# Side-chain replacements in a minibinder against molybdopterin synthase

The target was the molybdopterin synthase catalytic subunit from Chloroflexota.

Target sequence: MKLFEITDQPLSLDEAARRVSRPDCGAITTFAGIVRGETATAEGVRGTDFLNYEAYTEMAEAMMARIGEEIMQQWPKVKAVSILHRVGRLEIGEPSVVIAVATPHRGDGCFEACQYAIERLKAIVPIWKEENWSDGQVWVEGPRQPELAIAYRKPEKNM

Starting binder sequence: MEIQYFFKGVPEEDLDKGAEKFVAQLKKLMEEEGLEFDPEKAAEAFAKAAKSRNPRLRKIGERIVAKLEELRRKNQ

Predicted complex (target, then binder):
Amino acid sequence: MKLFEITDQPLSLDEAARRVSRPDCGAITTFAGIVRGETATAEGVRGTDFLNYEAYTEMAEAMMARIGEEIMQQWPKVKAVSILHRVGRLEIGEPSVVIAVATPHRGDGCFEACQYAIERLKAIVPIWKEENWSDGQVWVEGPRQPELAIAYRKPEKNM
Amino acid sequence: MEIQYFFKGVPEEDLDKGAEKFVAQLKKLMEEEGLEFDPEKAAEAFAKAAKSRNPRLRKIGERIVAKLEELRRKNQ
């Protein structure tokens, strides 16, 4: 099973959890990014109809694997990480990204590592979206900021 | 490298400079991972952004593709 995958198929949190399940792990944290029915804009909140996601697939999978390596270095007790991202047309309520992190015990960093994964994904993984609003307009502006997508500010142990 | 994050707040007059930085970062990250940076494959991947119905994403995609094509021609 691939731990880091771009796919045009629907995503499942249970599938991501299964991919990281290990006999020596008693804890799994999962995260899902879900298509929302609303988009914040400079003019206010707009209704979202659907999203199109695209990726530079070979690089995206390599960068997601790099995030897994970063996690293993920062939380040495993490045993497996999976990041799955869907591309193509997504409807409201569908997951665009699912992440799973497995550790021996719940205190071994699975929650923190999962949060790190989604933040780093936005910084280094070449994926973009096109929001299609209910009134027929198209908008791609993301809700988060930073000045450069490569900016990473998590506390580092090895970096 | 979400396009939305990288280009957030970048005015239209700076999109060429932004695209140049974006392509340089793409190349750097791929090479750090031991991947061959192939400008032609990258341009194909971003071609859909260059054809977007969203005017801002289209302009950004066009500038990214143009920089990648520049690199492809120099590497021929």
């Amino acid at each position: 099973m691939k731990l880091f995958e771009i796919t045009d198929q629907p995503l499942s949190l249970d599938e991501a959890a299964r991919r990281v399940s290990r006999p020596d792990c008693g804890a799994i944290t999962t995260f899902a990014g879900i298509v929302r029915g609303e988009t914040a804009t400079a003019e206010g909140v707009r209704g979202t109809d659907f999203l199109n996601y695209e990726a530079y697939t070979e690089m995206a999978e390599a960068m997601m694997a790099r995030i897994g390596e970063e996690i293993m270095q920062q939380w040495p007790k993490v045993k497996a990480v999976s990041i799955l991202h869907r591309v193509g047309r997504l409807e409201i309520g569908e997951p665009s990204v699912v992440i799973a992190v497995a550790t021996p015990h719940r205190g071994d960093g699975c929650f923190e590592a999962c949060q790190y994964a989604i933040e780093r994904l936005k910084a280094i993984v070449p994926i973009w979206k096109e929001e299609n609003w209910s009134d027929g307009q198209v908008w791609v502006e993301g809700p988060r900021q930073p000045e450069l997508a490569i900016a990473y500010r998590k506390p580092e142990k090895n970096m | 490298m979400e396009i939305q994050y990288f280009f957030k707040g970048v005015p239209e007059e700076d999109l060429d400079k932004g695209a140049e930085k974006f392509v340089a970062q793409l190349k750097k990250l791929m090479e750090e991972e031991g991947l061959e940076f192939d400008p032609e494959k990258a341009a194909e991947a971003f071609a859909k952004a260059a054809k977007s119905r969203n005017p801002r994403l289209r302009k950004i995609g066009e500038r990214i593709v143009a920089k990648l094509e520049e690199l492809r021609r120099k590497n021929q």

All structures and binding effects described here were computed, not measured.

## Helices 2 and 3 and the loop after them

Trial 1 changed N to I at position 54, in the binder loop after helix 3, and predicted affinity increased greatly. N54 had rested against target V138, whereas I54 packed against target E130 and W139. Binder M1 also gained a backbone hydrogen bond to target K122. A branched hydrocarbon probably suited the tryptophan ring and the aliphatic part of the glutamate better than a polar amide did. The replacement entered the parent sequence, the best design so far and the basis for the next trial.

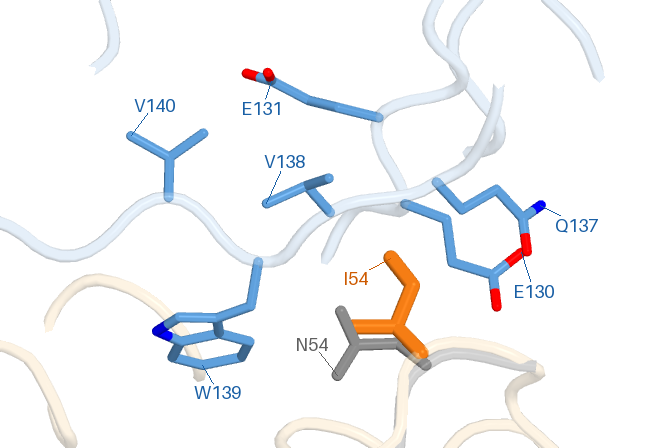
N to I at position 54, with the old side chain in gray, the new one in orange and target residues, including E130, V138 and W139, in blue. The close-ups each come from a single predicted structure, whose polar contacts are dashed; the text counts only contacts that most of the models share.

In trial 2, F to Y at position 22 in helix 2 gave a design predicted to bind better. F22 had made no consistent contact with the target, and Y22 only grazed target P126. The added hydroxyl may have suited a partly exposed site, although so light a contact did not clearly explain the gain. Y22 was carried forward with I54.

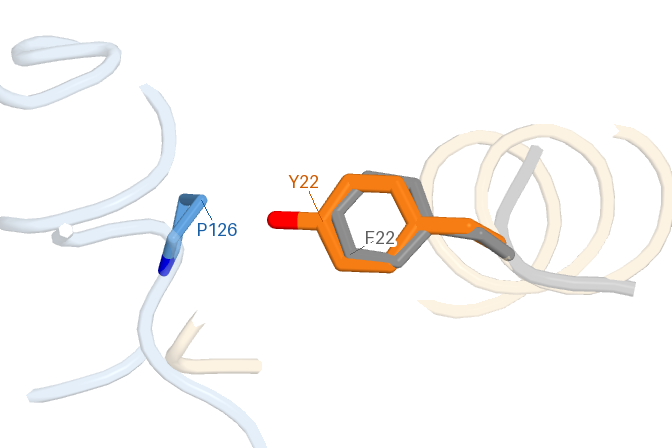
F to Y at position 22, shown with target P126.

Trial 3, F to I at position 46 in helix 3, was strongly disfavored by the calculation. F46 had packed against target Y56 and W128, and with isoleucine no reliable binding arrangement emerged. The smaller, branched side chain probably could not bridge these aromatic residues as the phenyl ring had. F46 was retained.

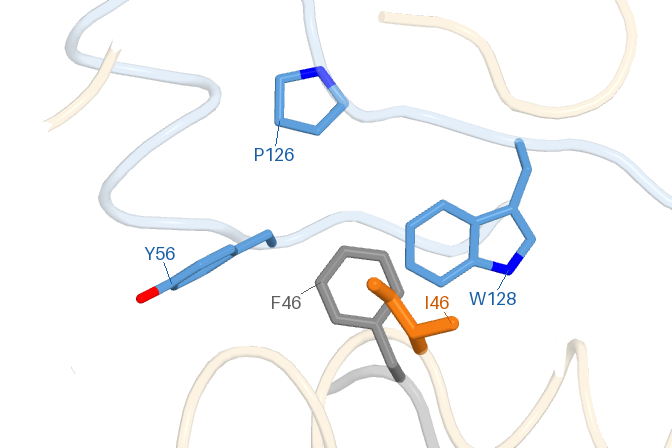
F to I at position 46, shown with target Y56, P126 and W128.

Trial 4 replaced E with F at position 33 in helix 2, and the predicted effect was strongly negative. E33 had lain against target M63 and R66 and formed a salt bridge with R66, though it sat near the like charge of target E69. F33 kept the packing and reached target I124, but lost the salt bridge. Contacts also shifted elsewhere: binder L35 met target A62, for example, while binder I3 lost its backbone hydrogen bond to target I127. Charge pairing apparently mattered more than added hydrophobic surface, and E33 stayed.

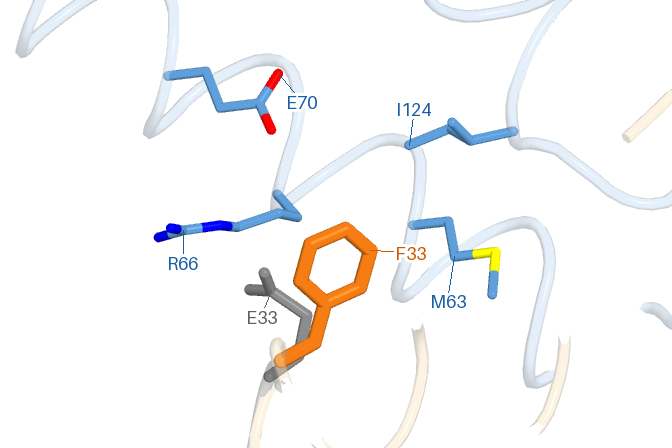
E to F at position 33, with the old binder overlaid on the new pose beside target M63, R66, E70 and I124.

With S to H at position 52, in the loop after helix 3, the design in trial 5 was expected to be a much weaker binder. S52 had formed a hydrogen bond with target E130, whereas the variant could not be placed on the target with confidence. An imidazole ring may have been too bulky to stand in for the small hydroxyl. The parent sequence kept serine.

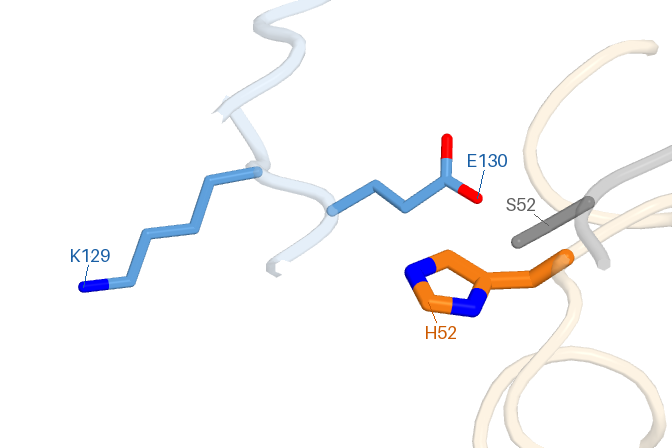
S to H at position 52, shown with target K129 and E130.

Trial 6 introduced K to Y at position 48 in helix 3, and predicted affinity decreased sharply. Both side chains packed against target E54. Binder M30 and R53 gained contacts with target Y56 and Q137, respectively, but the backbone bond between binder I3 and target I127 disappeared. Removing a positive charge beside the acidic E54 may have contributed, and the replacement was discarded.

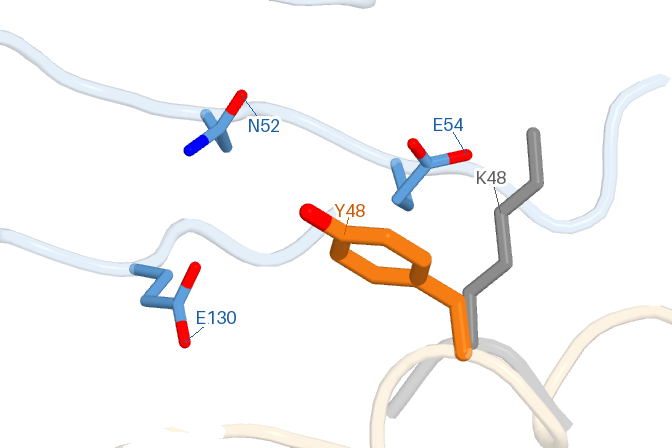
K to Y at position 48, shown with target N52, E54 and E130.

In trial 7, L to I at position 29 in helix 2 produced a design predicted to bind far worse. L29 had spanned a hydrophobic patch formed by target M59, M63 and I124, of which I29 reached only M63. Because the two residues are isomers, the site appeared to require a particular shape as well as nonpolar character. L29 remained.

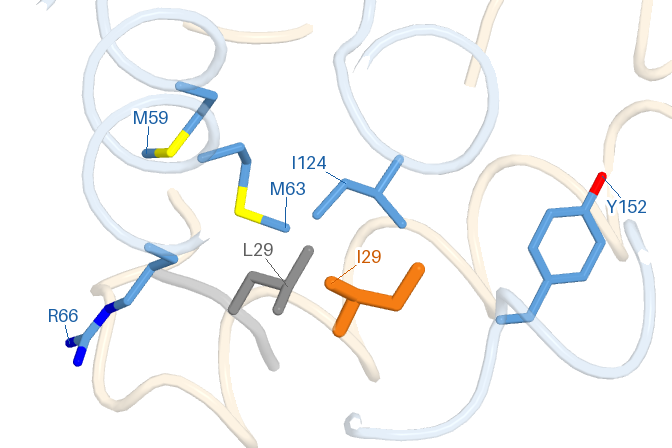
L to I at position 29, with target residues including M59, M63 and I124.

## The N-terminal segment and helix 2

Trial 8, M to W at position 1, had a large negative predicted effect. At the binder's N terminus, M1 had made backbone hydrogen bonds to target K122, A123 and V125 while packing against I124. W1 instead lay against target K122 and K129 and bonded to the backbone of I127. Binder L29 lost target I124, although binder F6, L26 and M30 gained contacts. The bulky indole probably displaced the terminus from its backbone pairing, and M1 was kept.

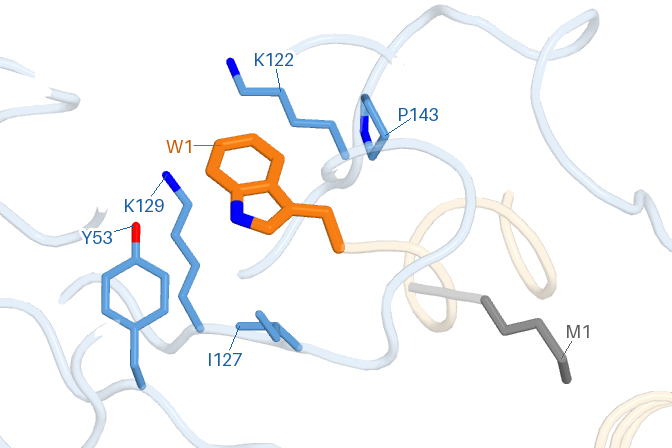
M to W at position 1, with the old binder overlaid on the new pose and target residues including K122, I127 and K129.

Trial 9 changed K to A at position 8, in the loop after helix 1, and left predicted affinity about the same. K8 had only brushed target E141. A8 packed against that residue, and binder E2 gained contact with target I127. The lysine's charge seemed to contribute little here, but alanine offered no clear advantage and was not adopted.

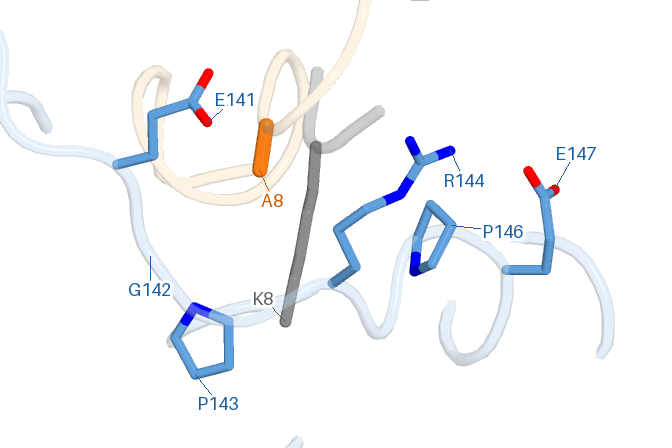
K to A at position 8, with target residues including E141, G142, P143 and R144.

The calculation strongly disfavored trial 10, L to E at position 29 in helix 2. Leucine's packing against target M59, M63 and I124 gave way to a complex with no dependable arrangement. Burying a carboxylate among these nonpolar side chains would probably be costly. Together with the isoleucine result, this suggested that both the hydrophobicity and the shape of leucine mattered, and it was again retained.

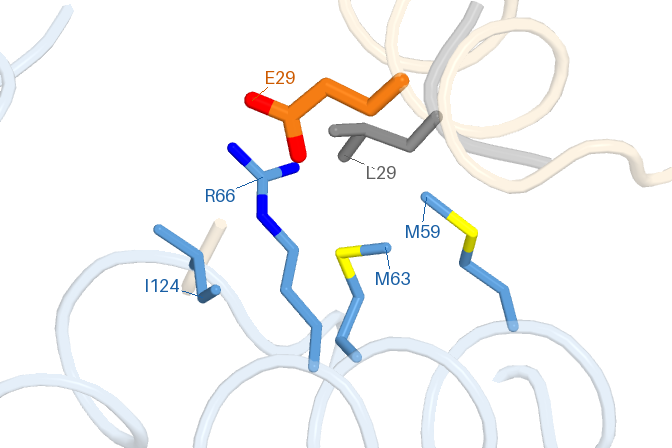
L to E at position 29, shown with target M59, M63, R66 and I124.

In trial 11, M to V at position 30 in helix 2 was expected to yield a much weaker binder. V30 still contacted target M59, as M30 had, but binder L26 and L29 both lost that contact. Farther away, binder Y5 gained target G142 and binder R53 gained target Q137. Valine is short and less suited to helices, so it may have altered how helix 2 sat over M59. The parent sequence was unchanged.

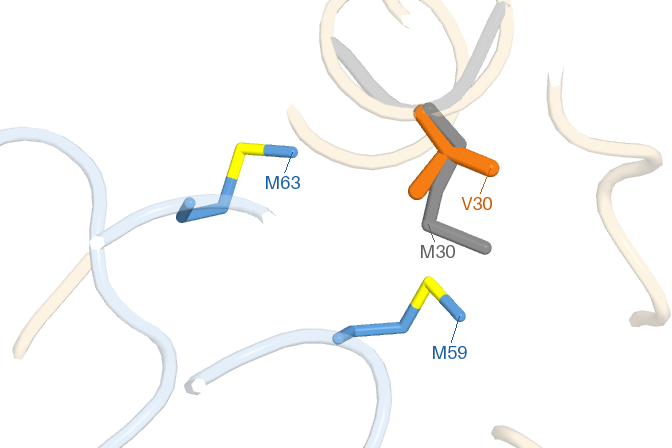
M to V at position 30, with the old binder overlaid on the new pose beside target M59 and M63.

Trial 12 made the replacement I to M at position 3 in helix 1, and the design was predicted to bind worse. Both residues formed a backbone hydrogen bond with target I127 and packed against target W128, so the contacts did not explain the decrease. The greater flexibility of methionine was one possible cost. I3 stayed in place.

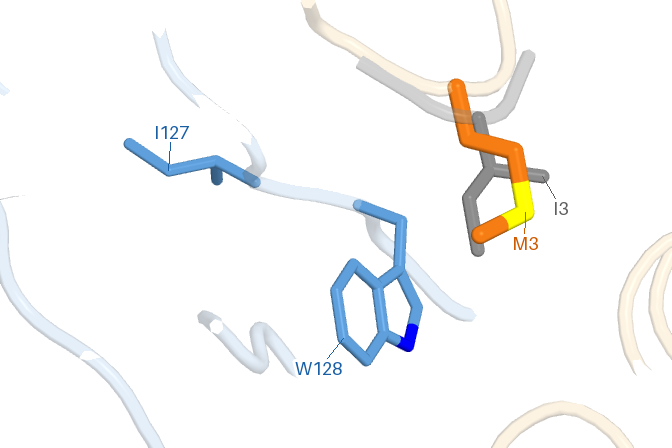
I to M at position 3, shown with target I127 and W128.

## The central helices and flanking loops

For trial 13, A to F at position 42 in helix 3, the predicted effect was strongly negative. A42 had sat against target Y56, and the variant had no convincing bound position. A methyl group probably allowed the helix to approach the tyrosine closely, leaving too little room for a phenyl ring. Alanine was retained.

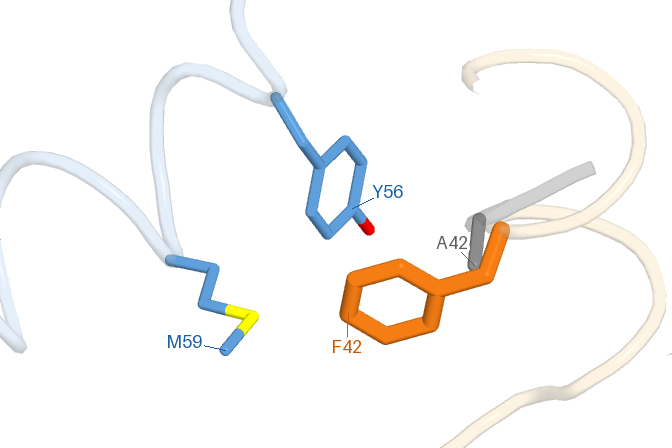
A to F at position 42, shown with target Y56 and M59.

Trial 14 changed R to L at position 53, in the loop after helix 3, and predicted affinity decreased greatly. R53 had made a backbone hydrogen bond to target E130 and a hydrogen bond to target N132. With leucine, the placement of the binder became uncertain. Leucine lacks the reach and polar end of arginine, which may have helped to anchor this loop. The replacement was dropped.

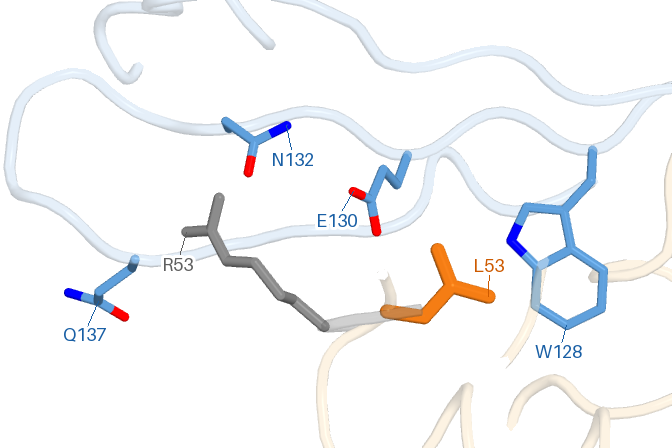
R to L at position 53, shown with target W128, E130, N132 and Q137.

Trial 15, Q to F at position 25 in helix 2, was heavily disfavored by the calculation. Q25 had no persistent target contact, yet the variant could not be modelled reliably in the complex. Lost contacts therefore did not account for the result. A large nonpolar ring might have crowded the interface or disturbed the binder's own packing. Q25 was kept.

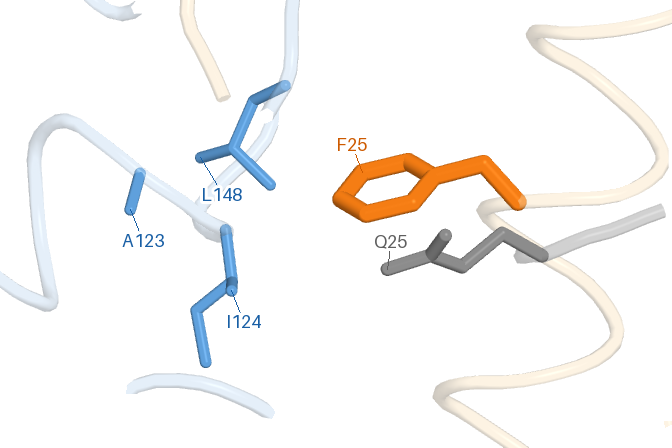
Q to F at position 25, shown with target A123, I124 and L148.

In trial 16, V to M at position 10, in the loop after helix 1, had an essentially neutral predicted effect. V10 had made marginal contact with target E141, and M10 made no stable target contact. As at position 8, the side chain appeared to matter little to the interface, and the parent sequence stood.

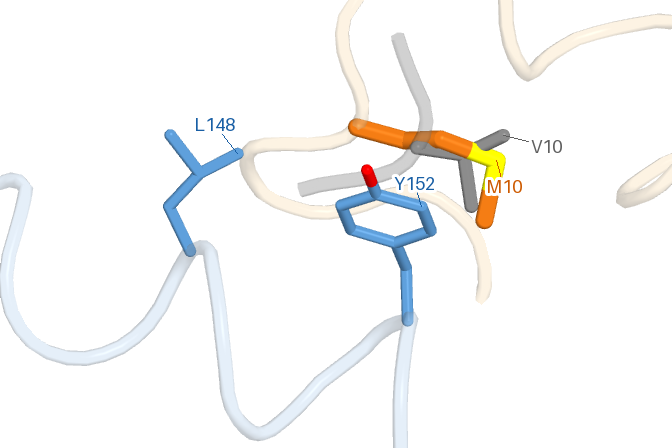
V to M at position 10, shown with target L148 and Y152.

## The whole interface

The best design combined N to I at position 54 with F to Y at position 22. It was predicted to bind far better than the starting design, and its interface was modelled with confidence.

Final binder sequence: MEIQYFFKGVPEEDLDKGAEKYVAQLKKLMEEEGLEFDPEKAAEAFAKAAKSRIPRLRKIGERIVAKLEELRRKNQ

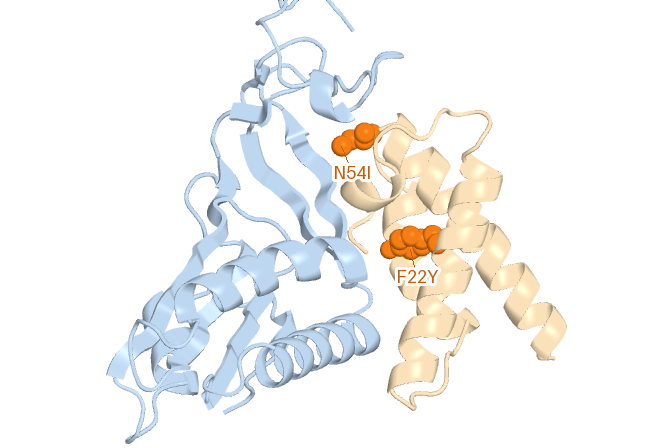
The final complex, with the target in pale blue, the binder in pale orange and the changed side chains, Y22 and I54, as orange spheres.

The predictions favored a binder whose N-terminal backbone paired with the target between K122 and I127, with methionine at position 1 and isoleucine at position 3. In helix 2, they favored L29 and M30 on the hydrophobic patch around target M59, an acidic residue at position 33 beside target R66, and tyrosine at position 22. In helix 3, they favored a small residue at position 42 against target Y56, an aromatic ring at position 46 across target Y56 and W128, and lysine at position 48 near target E54. The following loop did best with hydrogen-bonding S52 and R53 and a hydrophobic I54 against target W139.

Positions 8 and 10 tolerated the replacements tried. Elsewhere, the predictions favored avoiding bulky rings at positions 1, 25, 33, 42, 48 and 52, beta-branched residues at positions 29, 30 and 46, a negative charge at position 29, and a nonpolar residue at position 53.